Engineer: The target is Putative gene 51 protein, or possibly one domain of it: MAKINKGYVANFIEENGFPEQGHFEEKKDLQAFYKHLSTEQLEEWVELEGLEVKDTDSDSIYRMRLCMAILYLNFPKKTAGKKKASPYKHISLEELVQMATDNDIEVKHTDSDKILRMRTIMALKEAGKLG

The starting design is an 80-residue minibinder: SAEEELARIIARQEALVERIMVLVEQVRAAGSMAEKYRIVGRIKALFRQVDRVAGDNLGGRNKAEFIKDYVRNQLIDLLQ

This is the structural model for those sequences.
């Protein structure tokens, strides 16, 4: 592969836009590519791919998070084994919250149903109310 | 919970990255290769802390490897 320097990257973006998934066979080439992009370009790339990156007050951490999102999109990390399907998929969030209330288990408030479901399941399991 | 543990690990790792990036800028500003390598030694010590914070947590270990690669890619250009 041609040397991935600032000139190569600028020309690539001008001619093609951002690389498609699978364009790079190796992580190192993707990393060499995106280190030449501005934070604004990284944001555009993340948005194009439909990725979400949590905001932060630190410019350097934010840039790192954008780069990490792009890297893992293209080279996903294997988790420890396959994630098992939740045995609790058939229990609604409303039922889980009611079970917590019935057992006097307090669960931290959040606007995210997904996060609330997870917190409630874990709290019930820790209290021994879910098998 | 597993999510809360990972969030705590990530927060600690990112605090270390803040310190690492200050040192990276010092490498950029250093006037001699001897000084650059002294600062890189301090960065390597912080890499060990990034690893230690992760412990056995897979998400933390994955992020630790990403952090080290991310920083190394920047250092390569500064040490030429």
């Amino acid at each position: 592969m041609a040397k991935i320097n600032k000139g190569y990257v600028a020309n690539f973006i001008e001619e093609n836009g951002f690389p498609e998934q699978g364009h790079f066979e190796e992580k190192k080439d993707l990393q060499a590519f995106y280190k030449h992009l501005s934070t604004e370009q990284l944001e555009e790339w993340v948005e194009l791919e439909g990725l979400e990156v949590k905001d932060t007050d630190s410019d350097s951490i934010y840039r790192m998070r954008l780069c990490m999102a792009i890297l893992y999109l293209n080279f996903p990390k294997k988790t420890a084994g396959k994630k098992k399907a939740s045995p609790y998929k058939h229990i609604s969030l409303e039922e889980l919250v009611q079970m917590a209330t019935d057992n006097d288990i307090e669960v931290k408030h959040t606007d995210s149903d997904k996060i609330l479901r997870m917190r409630t399941i874990m709290a019930l399991k820790e209290a021994g109310k879910l098998g | 919970s597993a999510e809360e543990e990972l969030a705590r690990i990530i927060a600690r790792q990112e605090a270390l990255v803040e310190r690492i990036m200050v040192l990276v800028e010092q490498v950029r500003a250093a006037g001699s290769m001897a000084e650059k390598y002294r600062i890189v030694g301090r960065i390597k010590a912080l890499f060990r802390q990034v690893d230690r914070v992760a412990g056995d947590n897979l998400g933390g270990r994955n992020k630790a490897e990403f952090i080290k690669d991310y920083v190394r890619n920047q250092l390569i250009d500064l040490l030429q």

Where do they meet?

Analyst: The binder's first and third helices cover a greasy helical patch on the target, made of I61, M64, C67, M68 and L71. Around it lie the target's K35, S58 and R65, and a loop bearing K77, K78 and T79. Every structure and binding outcome here is a computed prediction, with nothing measured.

Engineer: The starting design is our first reference. The opening trial is E14I with N62E. Binder E14 rests on target I61 and M64 and forms a salt bridge with R65, while binder N62 touches K77 and has a backbone hydrogen bond with Y72. Would this variant be predicted to lose its grip?

Analyst: Yes, its predicted grip loosens greatly, and no reliable pose emerges. Isoleucine cannot keep the salt bridge, which may matter, but the two replacements cannot be separated here.

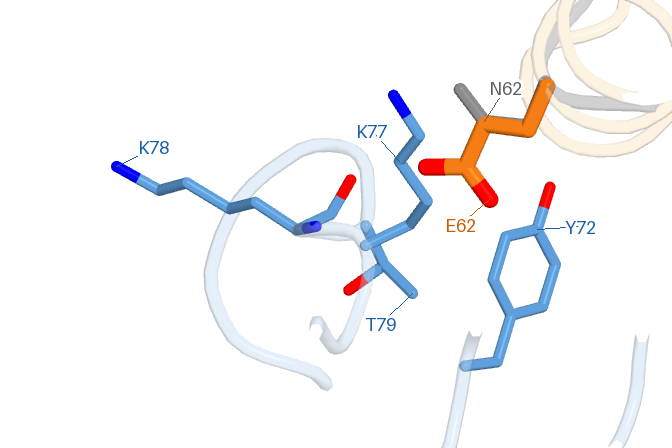
N62E, overlaid on the reference pose near Y72, K77, K78 and T79, with the old side chain gray, the new one orange and target residues blue. The close-ups each come from a single predicted structure, whose polar contacts are dashed; the description keeps to bonds found in a majority of the models.

Engineer: Next are E3V, L58M and F66Q. Binder E3 has no steady contact, L58 leans on target T79 and A80, and F66 covers M64, C67, M68 and L71. Would these be expected to mature affinity?

Analyst: No, predicted affinity erodes sharply, leaving the placement uncertain. A polar glutamine is probably a poor substitute for a ring covering so much greasy surface.

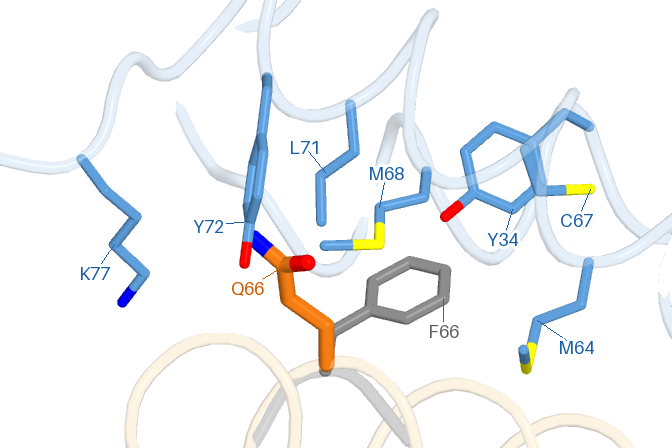
F66Q, overlaid on the reference pose near target M64, C67, M68 and L71.

Engineer: Take M21K with L58K. Binder M21 grazes target S60, and L58 lies against T79 and A80. Is that bad news for modelled binding?

Analyst: Yes, very bad news: the model finds no convincing complex. Both add positive charge, and K58 may be repelled by the target's lysine-rich loop.

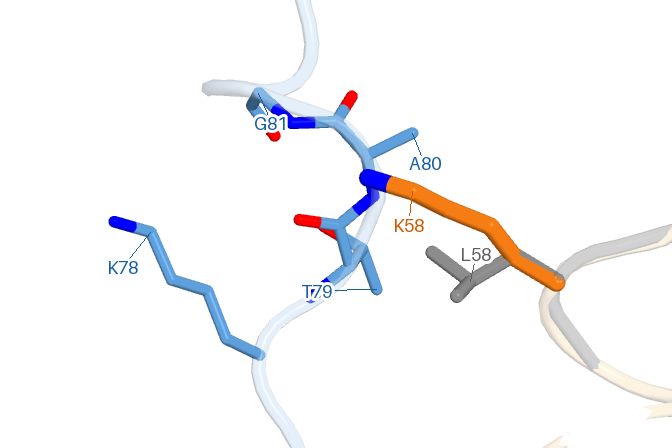
L58K, overlaid on the reference pose near target K78, T79 and A80.

Engineer: Binder N62 meets target Y72 and K77, and F66 sits on the greasy patch. Tell me if N62D with F66Y compromises predicted binding.

Analyst: Yes, severely, and the pose becomes unreliable. Tyrosine keeps the ring but adds a hydroxyl that may be costly to bury. The aspartate could also be responsible.

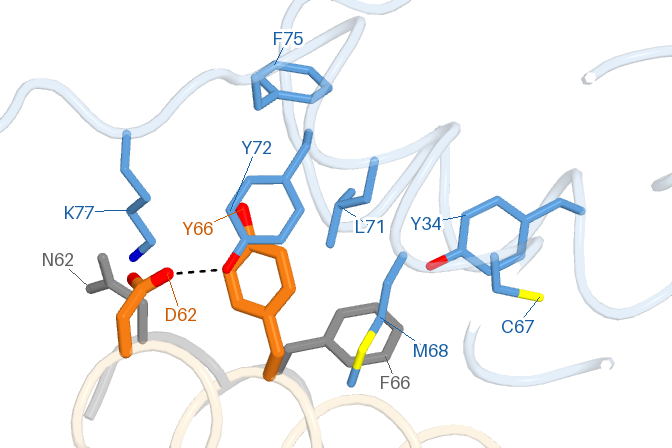
F66Y and N62D, with target C67, M68, L71, Y72 and K77.

Engineer: Now E14R, L58S and I67M. Binder E14 pairs with target R65, L58 touches T79 and A80, and I67 brushes M64. Would the modelled grip weaken?

Analyst: Yes, by a wide margin, with no dependable structure to inspect. Arginine would put like charges where the salt bridge was, and serine offers less packing surface than leucine. Either might contribute.

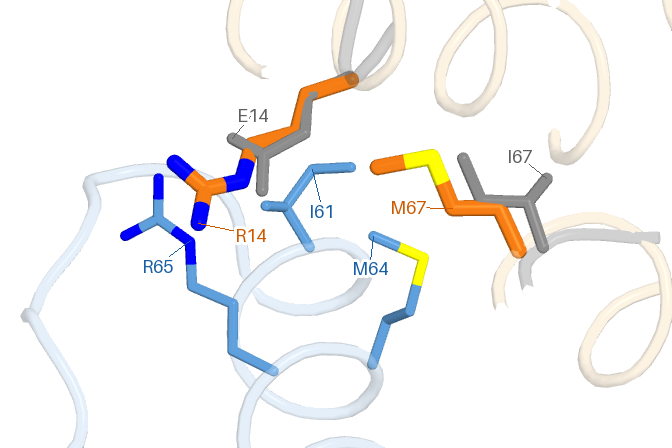
E14R and I67M, overlaid on the reference pose near target I61, M64 and R65.

Engineer: Does L58A with F66R count as affinity-maturing in the model? Binder L58 rests on the target's loop, and F66 on M64, C67, M68 and L71.

Analyst: No, computed affinity falls steeply, and the binder has no clear placement. Arginine would push a charge into the nonpolar patch while alanine trims the loop contact, so both are plausible causes.

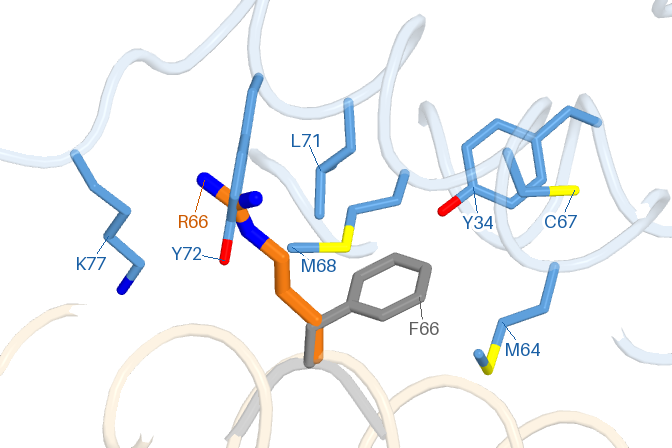
F66R, overlaid on the reference pose near target M64, C67, M68 and L71.

Engineer: Consider E3K, E14A and Y70R. Binder E3 has no regular partner, E14 bridges to target R65, and Y70 lies over M64 and C67. Bad news for predicted binding?

Analyst: Yes, the prediction is far poorer and yields no trustworthy pose. Giving up both a salt bridge and an aromatic contact may explain it.

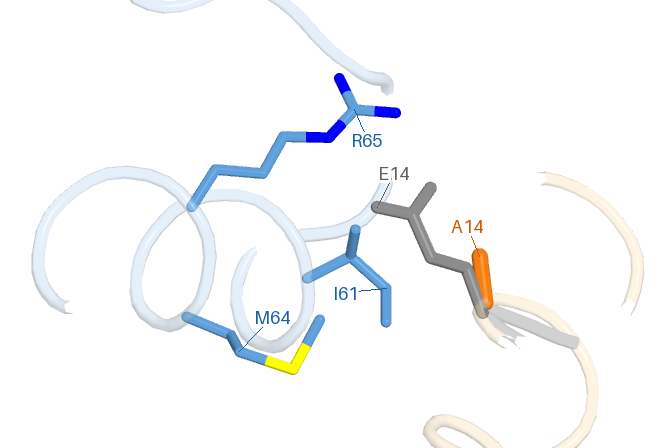
E14A, overlaid on the reference pose near target I61, M64 and R65.

Engineer: Then E3Q, V17I and D77E. Binder E3 is free of steady contacts, V17 nestles against target I61 and M64, and D77 pairs with K35. Tell me whether computed binding suffers.

Analyst: It suffers heavily, and the pose is uncertain. These are chemically mild replacements, and the contacts do not explain the loss. An extra carbon at 17 or 77 might upset a close fit.

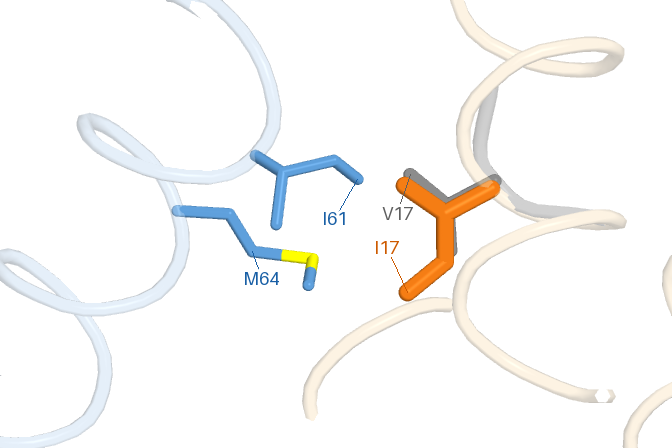
V17I, overlaid on the reference pose near target I61 and M64.

Engineer: Binder E18 hydrogen-bonds to target S58 and touches I61, while M21 just reaches S60. With E18Q and M21Q, would the predicted hold slip?

Analyst: Yes, it slips badly, with no credible complex. Glutamine can still hydrogen-bond, so perhaps the charge at 18 or the nonpolar character at 21 matters.

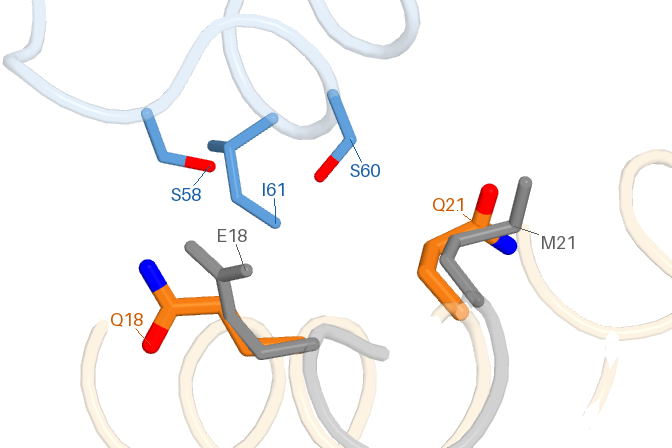
E18Q and M21Q, with target S58, S60 and I61.

Engineer: Would E3K with Y70L be expected to mature affinity? Binder E3 makes no lasting contact, and Y70 covers target M64 and C67.

Analyst: No, predicted affinity drops a long way, and no pose is reliable. Greasiness alone may not replace tyrosine's flat ring, although an indirect effect of E3K remains possible.

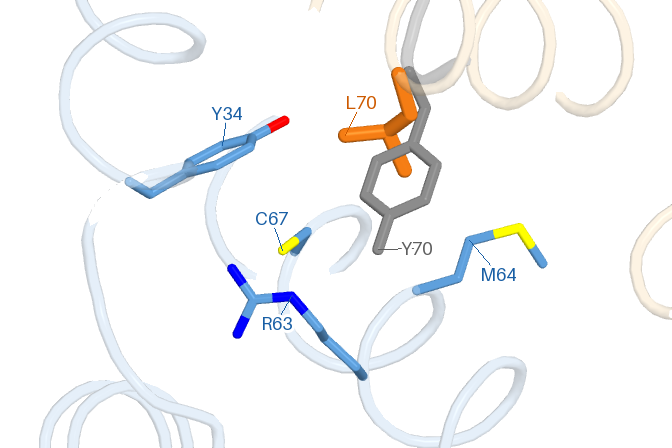
Y70L, overlaid on the reference pose near target R63, M64 and C67.

Engineer: Next, V22P, N62R and K63R. Binder V22 has no steady contact, N62 meets target Y72 and K77, and K63 lies on M68. Is this bad news for modelled binding?

Analyst: No, it is good news: predicted binding improves, and this variant becomes the reference. Binder R62 packs against Y72 and K77 and hydrogen-bonds to the backbone of F75. Binder R63 stays on M68, and E14 loses its contact with M64. Arginine's reach at 62 may help, but credit belongs to the set. P22 has no steady partner, and as proline usually strains a helix, its role is unclear.

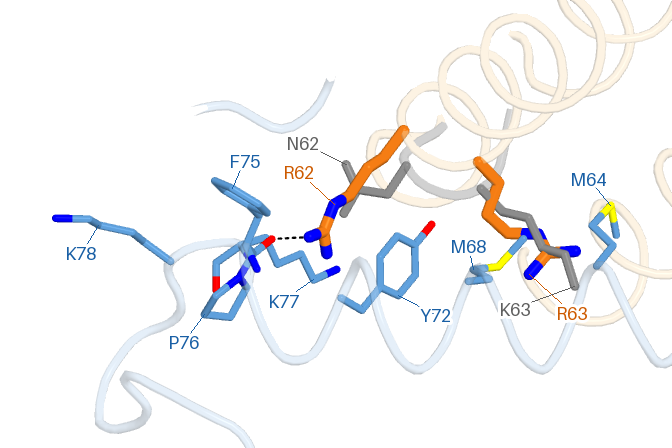
N62R and K63R, with target M68, Y72, F75 and K77.

Engineer: On that reference come G59E and R62E. Binder G59 has no steady partner, and R62 holds target Y72, F75 and K77. Tell me if these compromise predicted binding.

Analyst: They don't; they strengthen it, and both carry forward. E59 forms a salt bridge with target K77. E62 lies along K77, K78 and T79, hydrogen-bonding to T79 and the backbone of K78. Acids plausibly suit this positive loop. Glutamate at 62 also appeared in the opening trial, so that loss may reflect E14I or the different surrounding sequence.

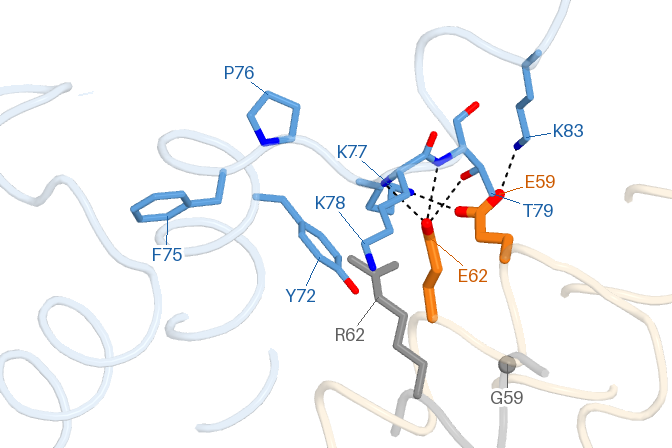
R62E and G59E, with target Y72, K77, K78 and T79.

Engineer: Now F66Y with Y70H. Binder F66 still covers the greasy patch, and Y70 adds a hydrogen bond to target R63 to its packing on M64 and C67. Would the computed grip loosen?

Analyst: Yes, drastically, with no convincing pose. Both rings become more polar, and histidine is shorter than tyrosine. F66Y again accompanies a loss, but again it is not alone.

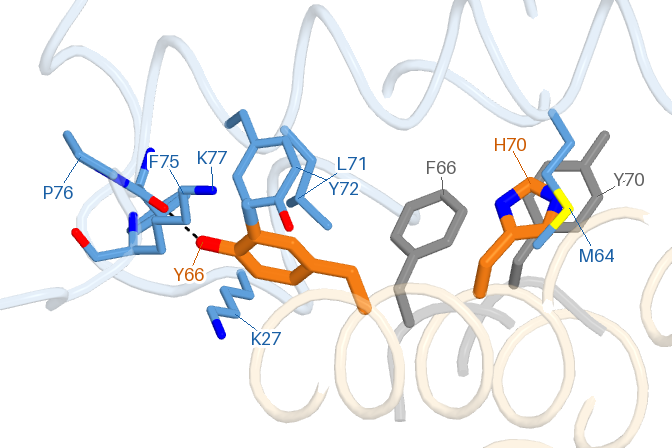
F66Y and Y70H, with target M64, L71 and Y72.

Engineer: What of E14K, L58I and Y70T? Binder E14 contacts target I61 and R65, L58 now only skims T79, and Y70 meets R63, M64 and C67. Does predicted affinity mature?

Analyst: No, it erodes greatly, and the model cannot place the binder reliably. Lysine would face a like charge, and threonine is probably too short to stand in for tyrosine.

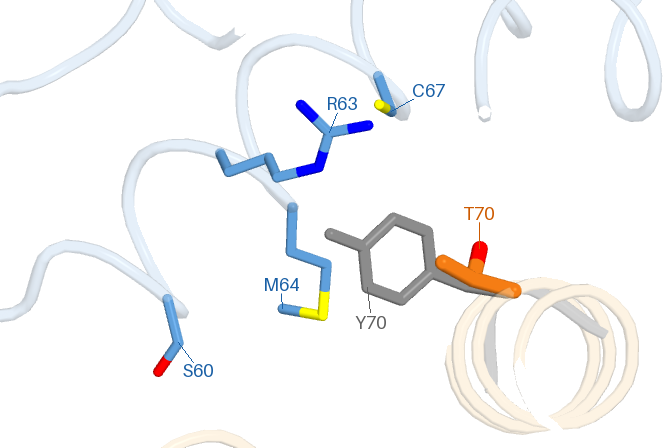
Y70T, overlaid on the reference pose near target R63, M64 and C67.

Engineer: Take V53A with R63Q. Binder V53, in the second helix, has no steady contact, and binder R63 rests on target M68. Is that bad news in the prediction?

Analyst: No, good news: modelled binding improves, making this the reference. Q63 keeps the M68 contact, A53 gains none, and E62 stops packing on K78 but still bonds to its backbone. The contacts do not explain the gain. Shedding a positive charge near a basic surface might help, as might an internal effect of alanine.

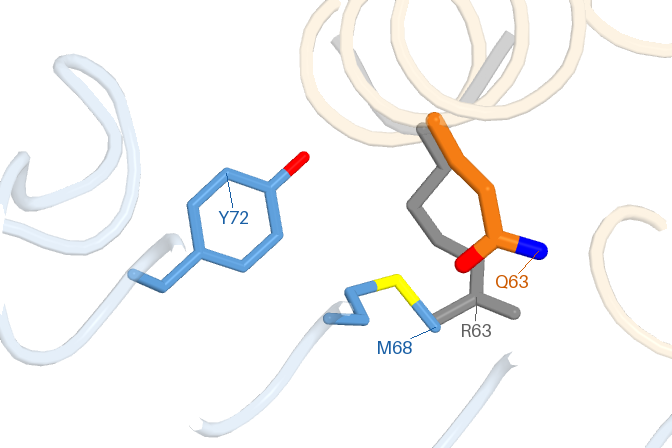
R63Q, with target M68 and Y72.

Engineer: Binder E62 touches target K77 and hydrogen-bonds with K78 and T79, and Q63 lies on M68. Tell me if E62R with Q63R compromises computed binding.

Analyst: Yes, it is plainly weaker in the prediction. R62 returns to Y72, K77 and the F75 backbone, giving up the bonds to K78 and T79. Binder R63 keeps M68, and E59 gains a hydrogen bond to Y72. Arginine at 62 belonged to an earlier gain over asparagine, but glutamate with glutamine seems to suit this site better.

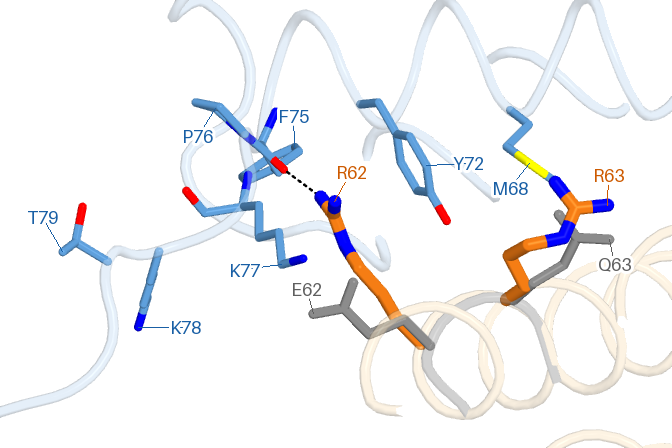
E62R and Q63R, with target M68, Y72, F75, K77 and T79.

Engineer: From the same reference, take D56E, E62R and Q63R. Binder D56 sits in a loop without a steady partner, while E62 holds the target's loop and Q63 touches M68. Would the predicted grip slacken?

Analyst: Yes, greatly. R62 keeps Y72 and the F75 backbone but misses K77, and binder R63 stays on M68. Only D56E distinguishes this from the previous trial, so it appears to deepen the loss. E56 has no steady target contact, which suggests an indirect effect, perhaps on the binder's loop shape.

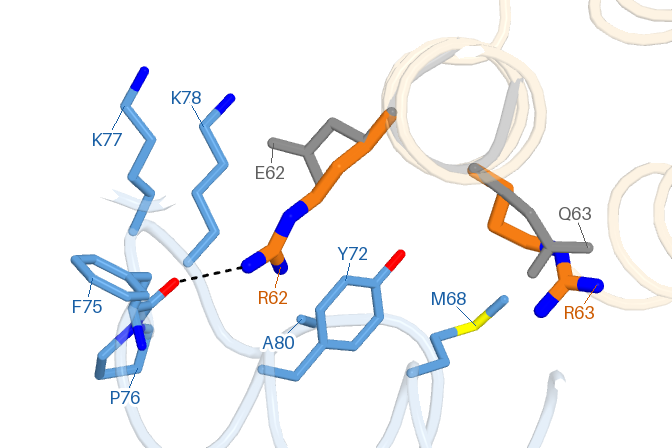
E62R and Q63R, with the earlier binder overlaid on the new pose near target M68, Y72, F75 and K77.

Engineer: Consider E18F, E62T and N73Y. Binder E18 bonds to target S58 and touches I61, E62 holds K77 through T79, and N73 has a backbone hydrogen bond with K35. Would these mature modelled affinity?

Analyst: No, predicted affinity erodes sharply. F18 merely rests on S58, and T62 touches Y72 and K77 without the loop hydrogen bonds. Y73 keeps its backbone bond and adds packing on K28, Q31 and K35, which apparently cannot offset the loss of two acids and their hydrogen bonds.

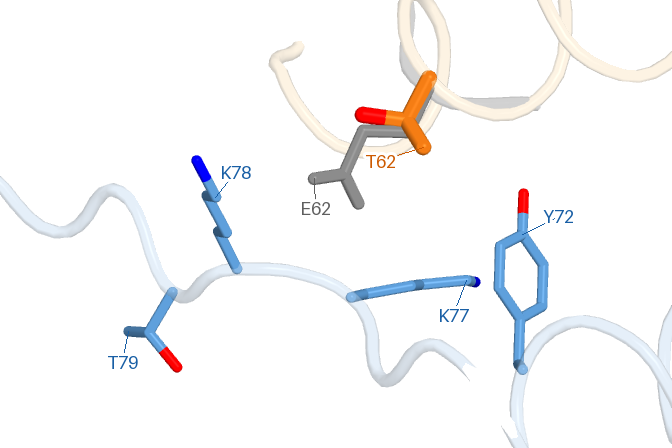
E62T, with target Y72, K77, K78 and T79.

Engineer: Which design comes out best overall?

Analyst: The reference established by V53A and R63Q. Relative to the start, it carries V22P, V53A, G59E, N62E and K63Q, and its predicted binding is far better, with a confidently modelled interface. Its sequence is: SAEEELARIIARQEALVERIMPLVEQVRAAGSMAEKYRIVGRIKALFRQVDRAAGDNLEGREQAEFIKDYVRNQLIDLLQ

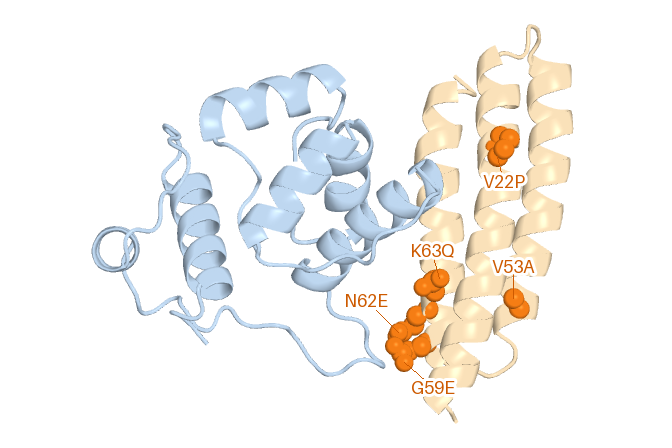
The final complex, with the target pale blue, the binder pale orange and side chains that differ from the start as orange spheres.

Engineer: What does this target want from a binder?

Analyst: The predictions favor a nonpolar center ringed by acids. Binder F66 and Y70 supply aromatic cover for the patch around target M64, supported by V17 and I67, with Y70 also bonding to target R63. At the rim, binder E14 pairs with R65, E18 with S58, and D77 with K35. Glutamates at 59 and 62 engage the target's K77 to T79 loop, beside binder L58, and a neutral glutamine at 63 rests on M68.

The predictions argue against stripping or reversing the acids at 14, 18 and 62, replacing either aromatic, or lengthening D56. Since every trial combines replacements, these preferences are firmer as a pattern than for any single position.